Mutations in a minibinder against a DUF402 domain-containing protein

An arginine on a target helix sits at a crossroads of this site, touched by a loop and a helix of the binder. The target is a DUF402 domain-containing protein from Actinomycetes, possibly a single domain of it, and the binder is an 86-residue miniprotein that meets both its strands and its helices. All structures and binding outcomes here are computed, with no affinity measured by experiment.

Target sequence: MRAVDEYTVHPWGLYLARPTPGRAQFHYLESWLLPSLGLRATVFHFNPSHKRDHDYYLDVGEYTPGPSVWRSEDHYLDIEVRTGGGAELADVDELLDAVRHGLLTPTVAEQAVRHAVDAVEGLARNGYDLTRWLATKGMELTWRSGS

Starting design: GKLIRPPSQEEITFIPYIDKDGELRVAAYNTTTEQYIEDPDGEGLVGDMSPEQKERYFRNASNFRNALKEQKPKAEIMAALRAFLQ

The two are predicted to dock like this:
């Protein structure tokens, strides 16, 4: 259990920010949980000893709002976004392995892939600019300036 | 054996409290649950398939991976996935 330094709840999403103690690559993260898109968008604040190779990290999953608790389930697929550069979909084999072992139902696997494909297409149509793409959906993402 | 990760789960919990000034506040906490299972042969549910069934299964998986990698139209990607899921 880790304390969250800052959070904001919207009808369409949840913002959170927290330190990441014990991580070699980064020291802080900010995330937006976006239930209707099946995405968690994260900005990692990298330690100076590590090179940033993405601007945003998107996790595909199921995100369930609630008044006392928000729940999430990771569905393996992730997308590394470089603004103006591209989007890289990864961990497809983990999803297929989970289906092969009966750990992910066909319905949920199809939902996860649909969310991932929709995200890559939306990013591509918006110059691989995550904030611009999500603004087309009325989802105004804000991030901490600096660090 | 191969280690297989079930879908990991996370909760963001909001806990109300009264601060030292008597004001109602809410704290937020993040909890993640993650575990792995071992698959001794690495085959999972396909271990009982015939050789023909295994060949079709892995061919459909390959077709799906290639459709994603080549960025085929969405309808084609989803059709390849459904063929794999059958």
């Amino acid at each position: 259990m880790r304390a969250v330094d800052e959070y904001t709840v919207h009808p369409w999403g949840l913002y959170l920010a927290r330190p990441t103690p014990g991580r070699a690559q980064f020291h802080y993260l900010e995330s937006w949980l976006l239930p209707s898109l099946g995405l968690r968008a994260t900005v990692f604040h990298f330690n100076p000893s590590h090179k940033r190779d993405h601007d945003y990290y998107l996790d595909v999953g199921e995100y369930t709002p609630g008044p006392s608790v928000w729940r999430s389930e990771d569905h393996y697929l992730d997308i590394e976004v470089r603004t103006g550069g591209g989007a890289e979909l990864a961990d497809v084999d983990e999803l297929l392995d989970a289906v092969r072992h009966g750990l992910l139902t066909p319905t949920v696997a199809e939902q996860a892939v649909r969310h991932a494909v929709d995200a890559v297409e939306g990013l591509a149509r918006n110059g691989y600019d995550l904030t611009r793409w999500l603004a087309t959906k009325g989802m105004e993402l804000t991030w901490r300036s600096g660090s | 054996g191969k280690l297989i990760r079930p879908p990991s789960q996370e909760e963001i919990t909001f806990i109300p409290y009264i601060d030292k000034d008597g004001e109602l506040r809410v704290a937020a906490y993040n909890t993640t649950t993650e575990q792995y299972i071992e698959d001794p042969d690495g085959e999972g549910l396909v271990g009982d398939m015939s050789p023909e069934q295994k060949e079709r299964y892995f061919r459909n998986a390959s077709n799906f991976r290639n459709a994603l990698k080549e960025q085929k139209p969405k309808a084609e990607i989803m059709a390849a996935l459904r063929a794999f899921l059958q």

Each trial mutates the binder and is compared with the working design, the best so far. Mutations are carried forward only where stated.

Trial 1 makes Lys74His + Ile77Trp in the binder's second helix. Lys74 forms a salt bridge with target Asp118 and lies against Arg114 and Val117, and Ile77 also touches that valine. Predicted affinity is much lower, and no reliable pose emerges. The lost charge, the bulky tryptophan or both could be responsible.

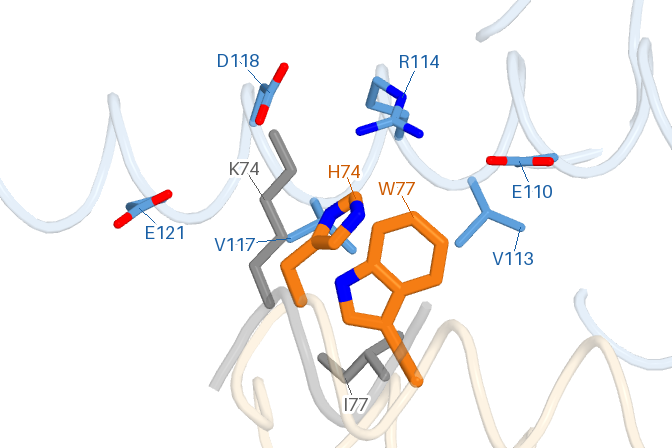
Lys74His + Ile77Trp near target Arg114, Val117 and Asp118, with old side chains gray, new ones orange and target residues blue. The close-ups each come from a single predicted structure, whose polar contacts are dashed; a bond that most other predictions lack is treated as absent in the text.

Trial 2 introduces Phe14Ile + Asn30Gln on neighboring strands. Phe14 rests on target Tyr7, Leu14, Ser68 and Trp70, while Asn30 hydrogen-bonds to target Arg18. Predicted affinity is essentially unchanged. Ile14 packs only against Tyr7, but Gln30 keeps the Arg18 bond and both retain their backbone pairing, which may explain the tolerance.

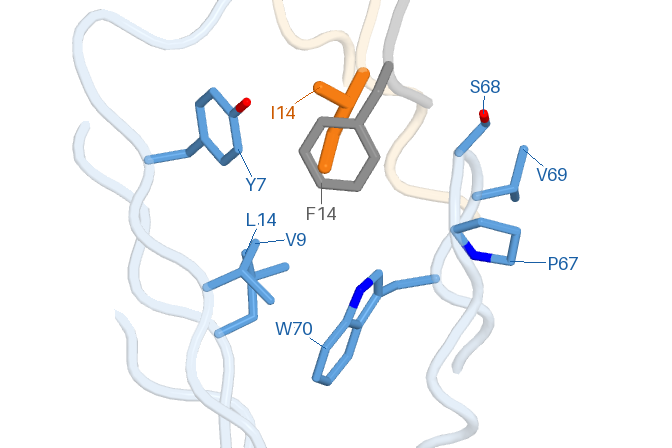
Phe14Ile beside target Tyr7, Leu14, Ser68 and Trp70.

Trial 3, Leu68Glu + Ile77Arg, changes helix residues that touch target Leu89 and Val92, and Val117, respectively. The pair is expected to reduce affinity sharply, and the binder cannot be placed with confidence. Charges against this nonpolar surface probably lose their water without finding partners.

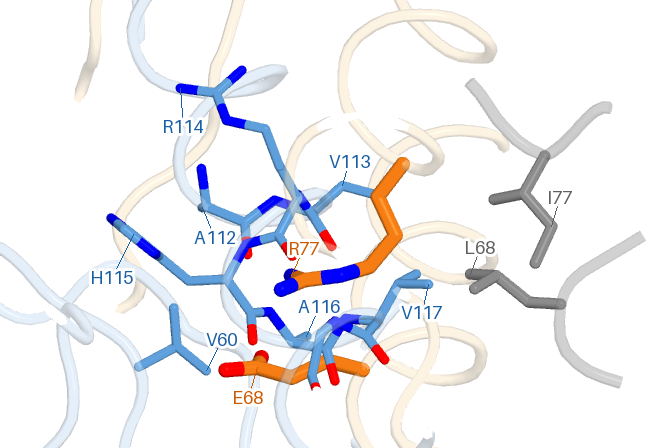
Leu68Glu + Ile77Arg overlaid on the earlier pose, near target Val113, Arg114 and Val117.

Trial 4 tests Tyr57Phe in the first helix, where the tyrosine lies against target Arg100. Predicted affinity is lower. Phenylalanine keeps that contact, so the contacts do not explain why the hydroxyl matters.

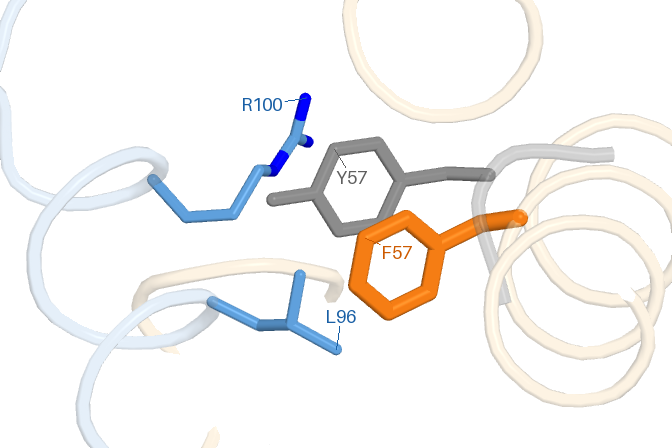
Tyr57Phe with target Leu96 and Arg100.

Trial 5 makes Phe14Leu + Asn30Ile, changing the ring that meets target Tyr7 and Trp70 and the amide that bonds to target Arg18. Predicted affinity stays about level. Leu14 touches just Tyr7 and Ser68, while Ile30 trades the Arg18 bond for packing against target Val4 and Leu16. The losses and gains may offset each other.

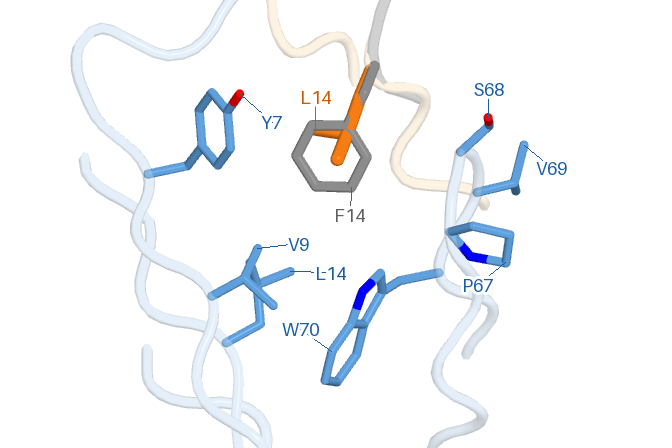
Phe14Leu among target Tyr7, Leu14, Ser68 and Trp70.

Trial 6 combines the loop mutations Arg5Asn + Gly42Tyr. Arg5 forms salt bridges with target Asp74 and Glu94 and rests on Tyr76, and the Gly42 backbone bonds to target Arg100. A large reduction in affinity is expected. Asn5 keeps only a backbone bond to Tyr76, and Tyr42 touches target His101 in place of the Arg100 bond. Leaving the acidic patch unpaired is a plausible cost, though either mutation could contribute.

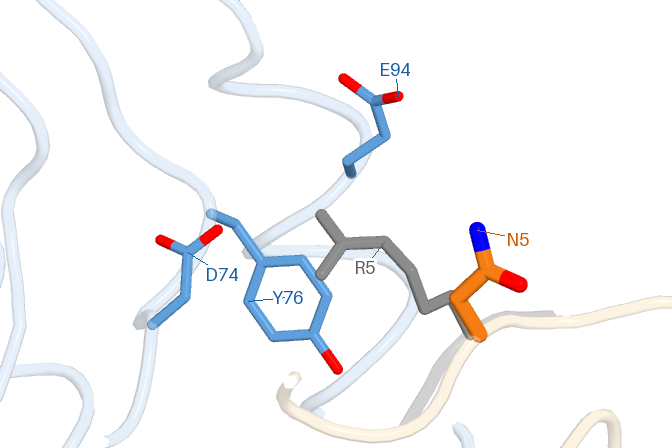
Arg5Asn facing target Asp74, Tyr76 and Glu94.

Trial 7 is Gln9Asn, at a strand residue that hydrogen-bonds to target Glu73. Predicted affinity is far lower, with no dependable pose. The shorter amide may not reach the glutamate, and asparagine also favors strands less than glutamine does.

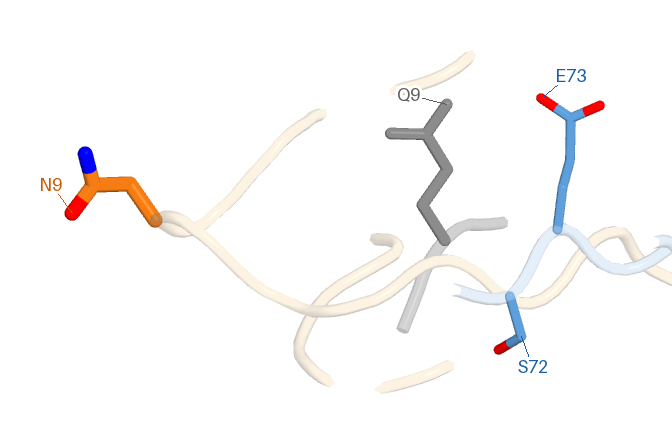
Gln9Asn overlaid on the earlier pose, beside target Ser72 and Glu73.

Trial 8 applies Ala28Glu + Arg82Lys. Ala28 pairs with the backbone of target Val4 and nestles against Val4 and Tyr7, while Arg82 forms a salt bridge with target Glu110. Together they are expected to reduce affinity. Glu28 loses the pairing and touches target Met1 instead, and Lys82 only grazes Glu110. Glutamate probably fits the alanine's space poorly, but the effects are not separated.

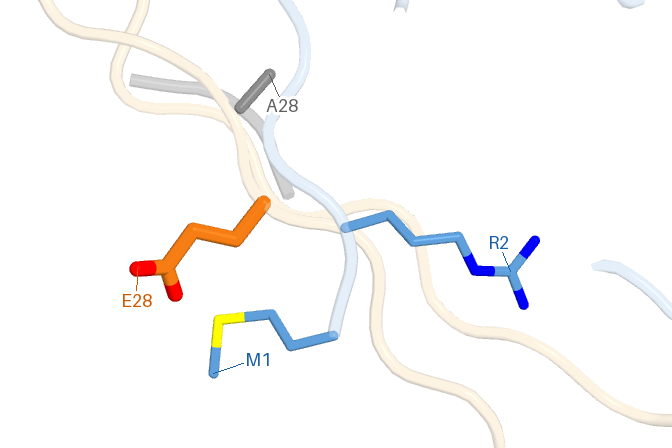
Ala28Glu near target Met1 and Arg2, with the old binder overlaid on the new pose.

In trial 9, Ile4Glu + Leu68Thr replaces side chains that touch target His101, and Leu89 and Val92, respectively. Predicted affinity is much lower and the pose is uncertain. Both substitutions remove nonpolar surface, which may weaken separate parts of the interface at once.

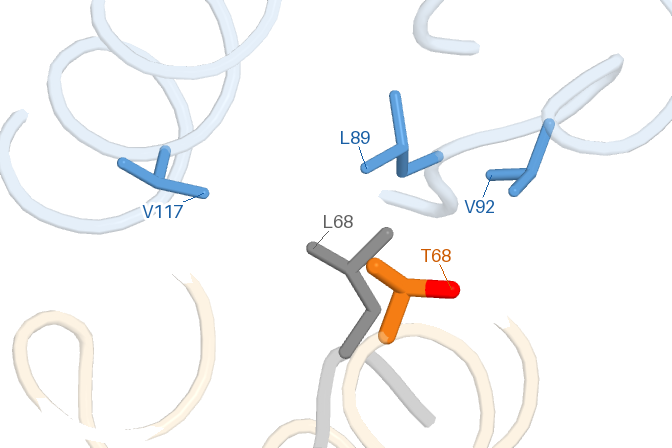
Leu68Thr with target Leu89, Val92 and Val117.

Trial 10, Arg5Gln + Phe14His, alters the arginine paired with target Asp74 and Glu94 and the ring beside target Tyr7 and Trp70. The combination is expected to reduce affinity greatly. The binder adopts a different pose, with His14 at target Tyr76 and Leu103 and Gln5 making almost no contact. These positions likely help set the original alignment.

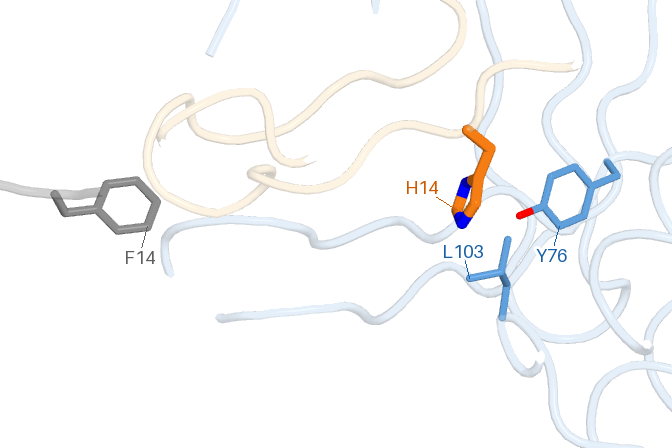
Phe14His near target Tyr76 and Leu103, with the old binder overlaid on the new pose.

Trial 11 makes Arg82His, at the second helix's salt bridge to target Glu110. Predicted affinity hardly changes. His82 hydrogen-bonds to the glutamate and still packs against it, suggesting that a full positive charge is dispensable here.

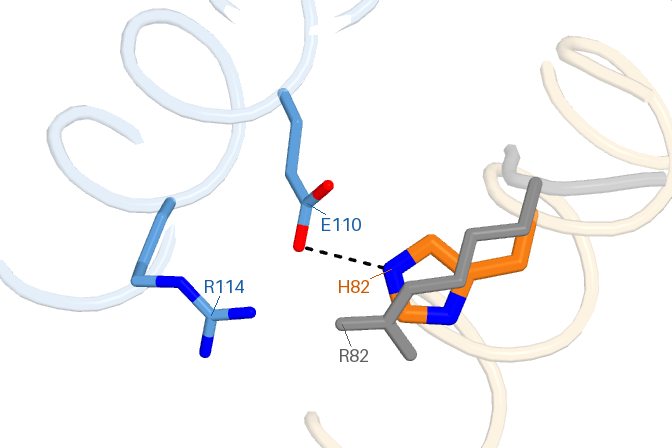
Arg82His with target Glu110 and Arg114.

Trial 12 introduces Pro6Leu in a loop, where proline only brushes target Tyr76 and Leu103. Predicted affinity is far lower, and no trustworthy pose results. So little contact cannot explain this; proline's rigid backbone may instead position binder Arg5 and the strand that follows.

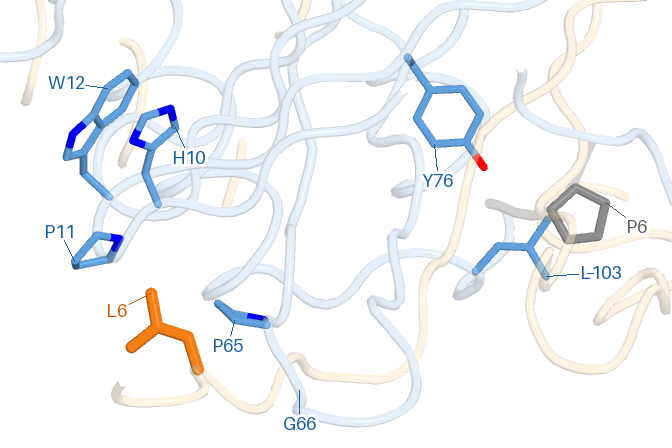
Pro6Leu overlaid on the earlier pose, near target Tyr76 and Leu103.

Trial 13 pairs Pro6Tyr + Glu43Gln. Pro6 skims target Tyr76 and Leu103, and Glu43 has only marginal contact with target Arg100 and His101. Affinity is expected to fall steeply, and the binder's placement is unresolved. The result fits a structural role for proline, though Glu43Gln is not tested alone.

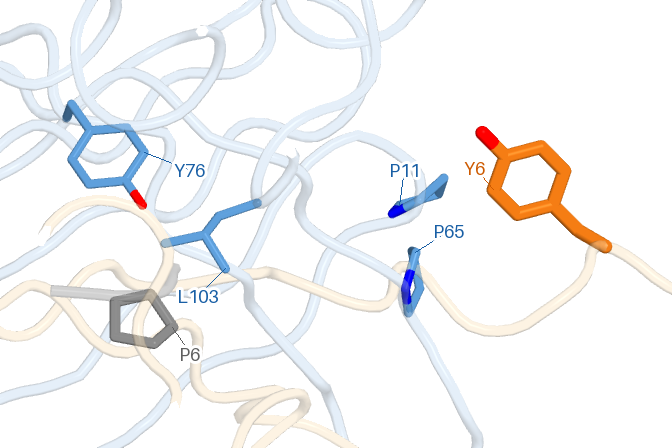
Pro6Tyr overlaid on the earlier pose, with target Pro11, Pro65, Tyr76 and Leu103.

Trial 14 tests Phe14Arg, at the ring lying on target Tyr7, Leu14 and Trp70. Predicted affinity is much lower. Arg14 finds no stable partner and the pose shifts, breaking the salt bridges from binder Lys2 to target Asp97 and from binder Arg5 to target Asp74. Taken with the isoleucine, leucine and histidine variants, this suggests that the patch needs a nonpolar side chain.

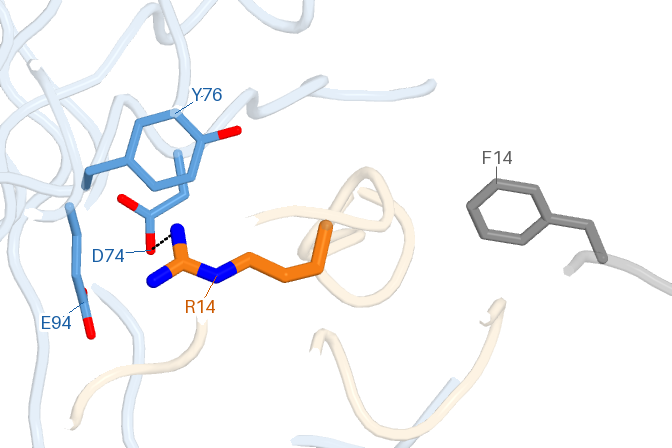
Phe14Arg near target Asp74, Tyr76 and Glu94, with the old binder overlaid on the new pose.

Trial 15 makes Asn30Ile + Leu85Gln. Asn30 bonds to target Arg18, and Leu85, at the end of the second helix, touches target Val99 and Pro106. Predicted affinity is higher, and both mutations enter the working design. Ile30 again packs against target Val4 and Leu16, while Gln85 keeps only Pro106. Added nonpolar packing on the strand may help, as may a polar residue at the helix end, but neither mutation is isolated.

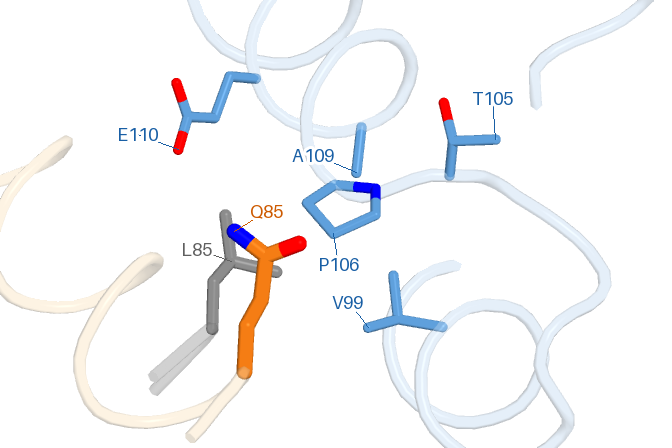
Leu85Gln near target Val99, Pro106 and Glu110.

Trial 16 applies Ala28Gln + Leu45Phe. Ala28 sits against target Val4 and Tyr7, and the loop residue Leu45 against target Arg100 and His101. The pair is expected to reduce affinity markedly. Gln28 switches its backbone pairing to target Arg2, Phe45 loses Arg100, and binder Ile12 leaves target Leu14 and Leu16. As with glutamate, a longer side chain at position 28 appears to disturb the strand pairing, though Phe45 may share the cost.

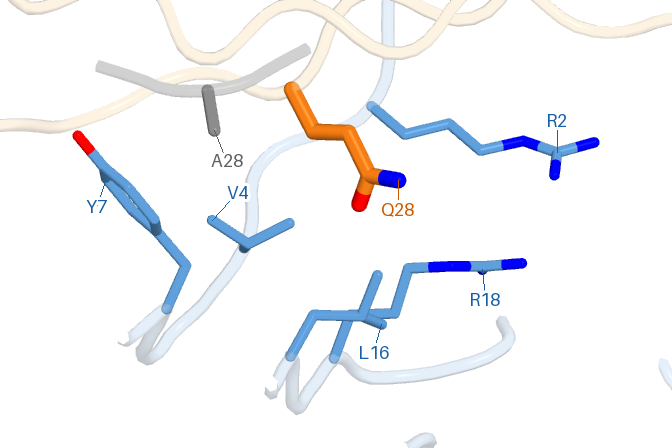
Ala28Gln with target Arg2, Val4, Tyr7 and Leu16.

Trial 17 is Ile77Val, where isoleucine touches target Val117. This mutation is expected to enhance affinity and joins the working design. Valine keeps the same contact, while small gains and losses elsewhere offer no clear explanation. A compact nonpolar residue may let the helix settle better, consistent with the tryptophan and arginine variants.

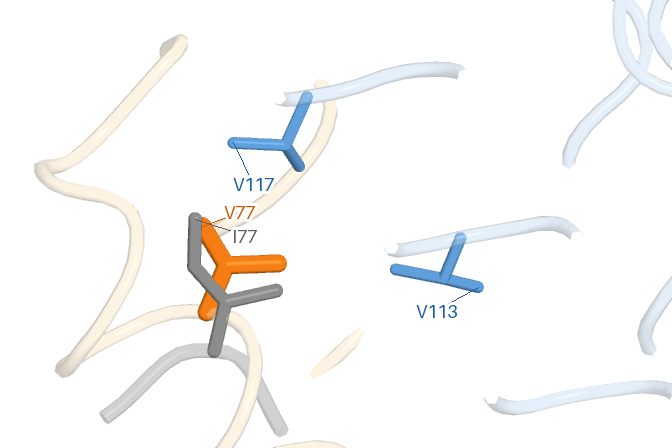
Ile77Val facing target Val113 and Val117.

Trial 18 repeats Tyr57Phe in the updated working design, where tyrosine still rests on target Arg100. Once again, predicted affinity is lower. The ring contact persists, but hydrogen bonds from binder Glu43 to target Arg100 and from binder Lys69 to target Leu89 disappear. The hydroxyl may support the binder's local structure, although its role remains unclear.

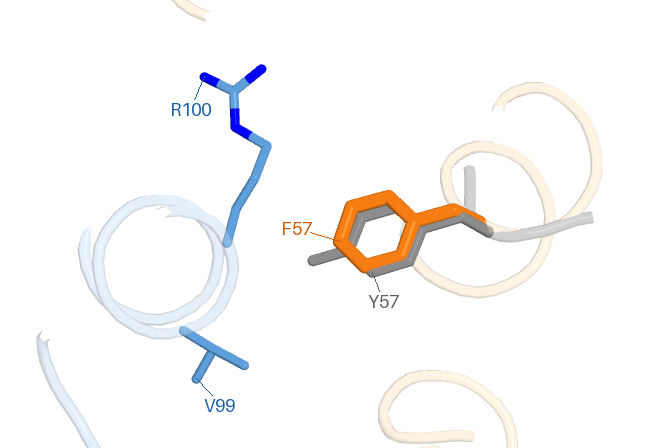
Tyr57Phe beside target Val99 and Arg100.

Trial 19 combines Pro7His + Arg82Lys. The loop residue Pro7 lies against target Glu73 and Tyr76, and Arg82 pairs with target Glu110. These changes are expected to reduce affinity. His7 adds hydrogen bonds to target Glu73, Tyr76 and Leu103, while Lys82 has no lasting contact. Lost loop rigidity or the lost Glu110 interaction may outweigh the new bonds.

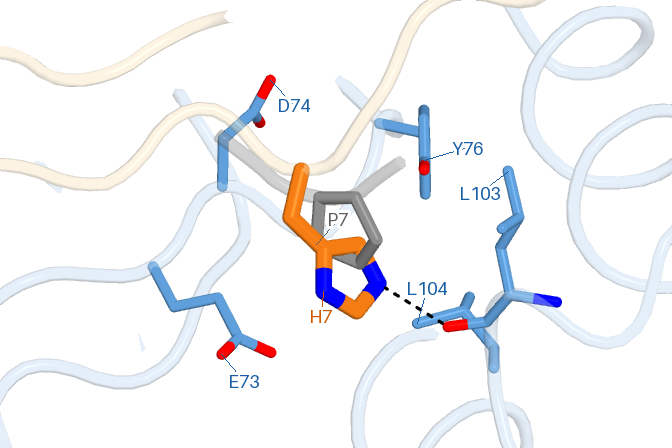
Pro7His with target Glu73, Tyr76 and Leu103.

The best design overall comes from trial 17 and carries Asn30Ile + Ile77Val + Leu85Gln. Its predicted affinity is much higher than that of the starting design, and its interface is modelled with confidence.

Final design: GKLIRPPSQEEITFIPYIDKDGELRVAAYITTTEQYIEDPDGEGLVGDMSPEQKERYFRNASNFRNALKEQKPKAEVMAALRAFQQ

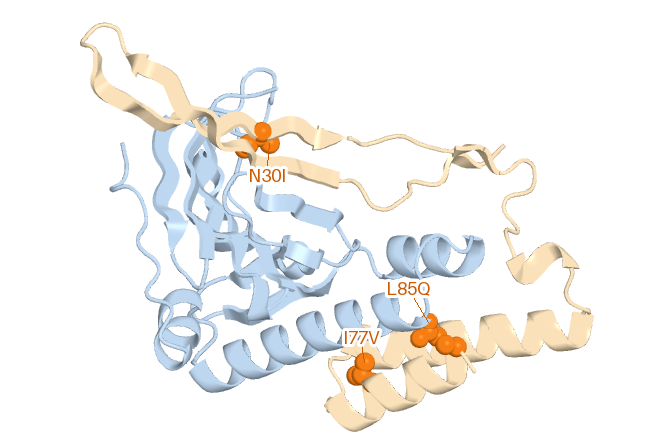
The final complex, with the target pale blue, the binder pale orange and side chains that differ from the start as orange spheres.

Along the target's strands, the predictions favor intact backbone pairing, with a nonpolar residue at binder position 14, a small alanine at 28 and glutamine at 9 to reach target Glu73. Isoleucine at 30 suits target Val4 and Leu16, although its gain appears only alongside Gln85. In the adjoining loop, they favor keeping Pro6 and, on evidence from paired mutations, Pro7 and an Arg5 facing target Asp74 and Glu94.

Along the target's helices, the predictions favor binder Tyr57 against target Arg100 and a compact Val77 against target Val117. Paired mutations also support binder Leu68 on target Leu89 and Val92, and either arginine or histidine serves at position 82 opposite target Glu110. The changes to avoid are charged or polar groups at binder positions 14 and 68, larger side chains at 28 and 77, a shorter amide at 9, removal of the Tyr57 hydroxyl and replacement of Pro6, whose importance its sparse contacts do not reveal.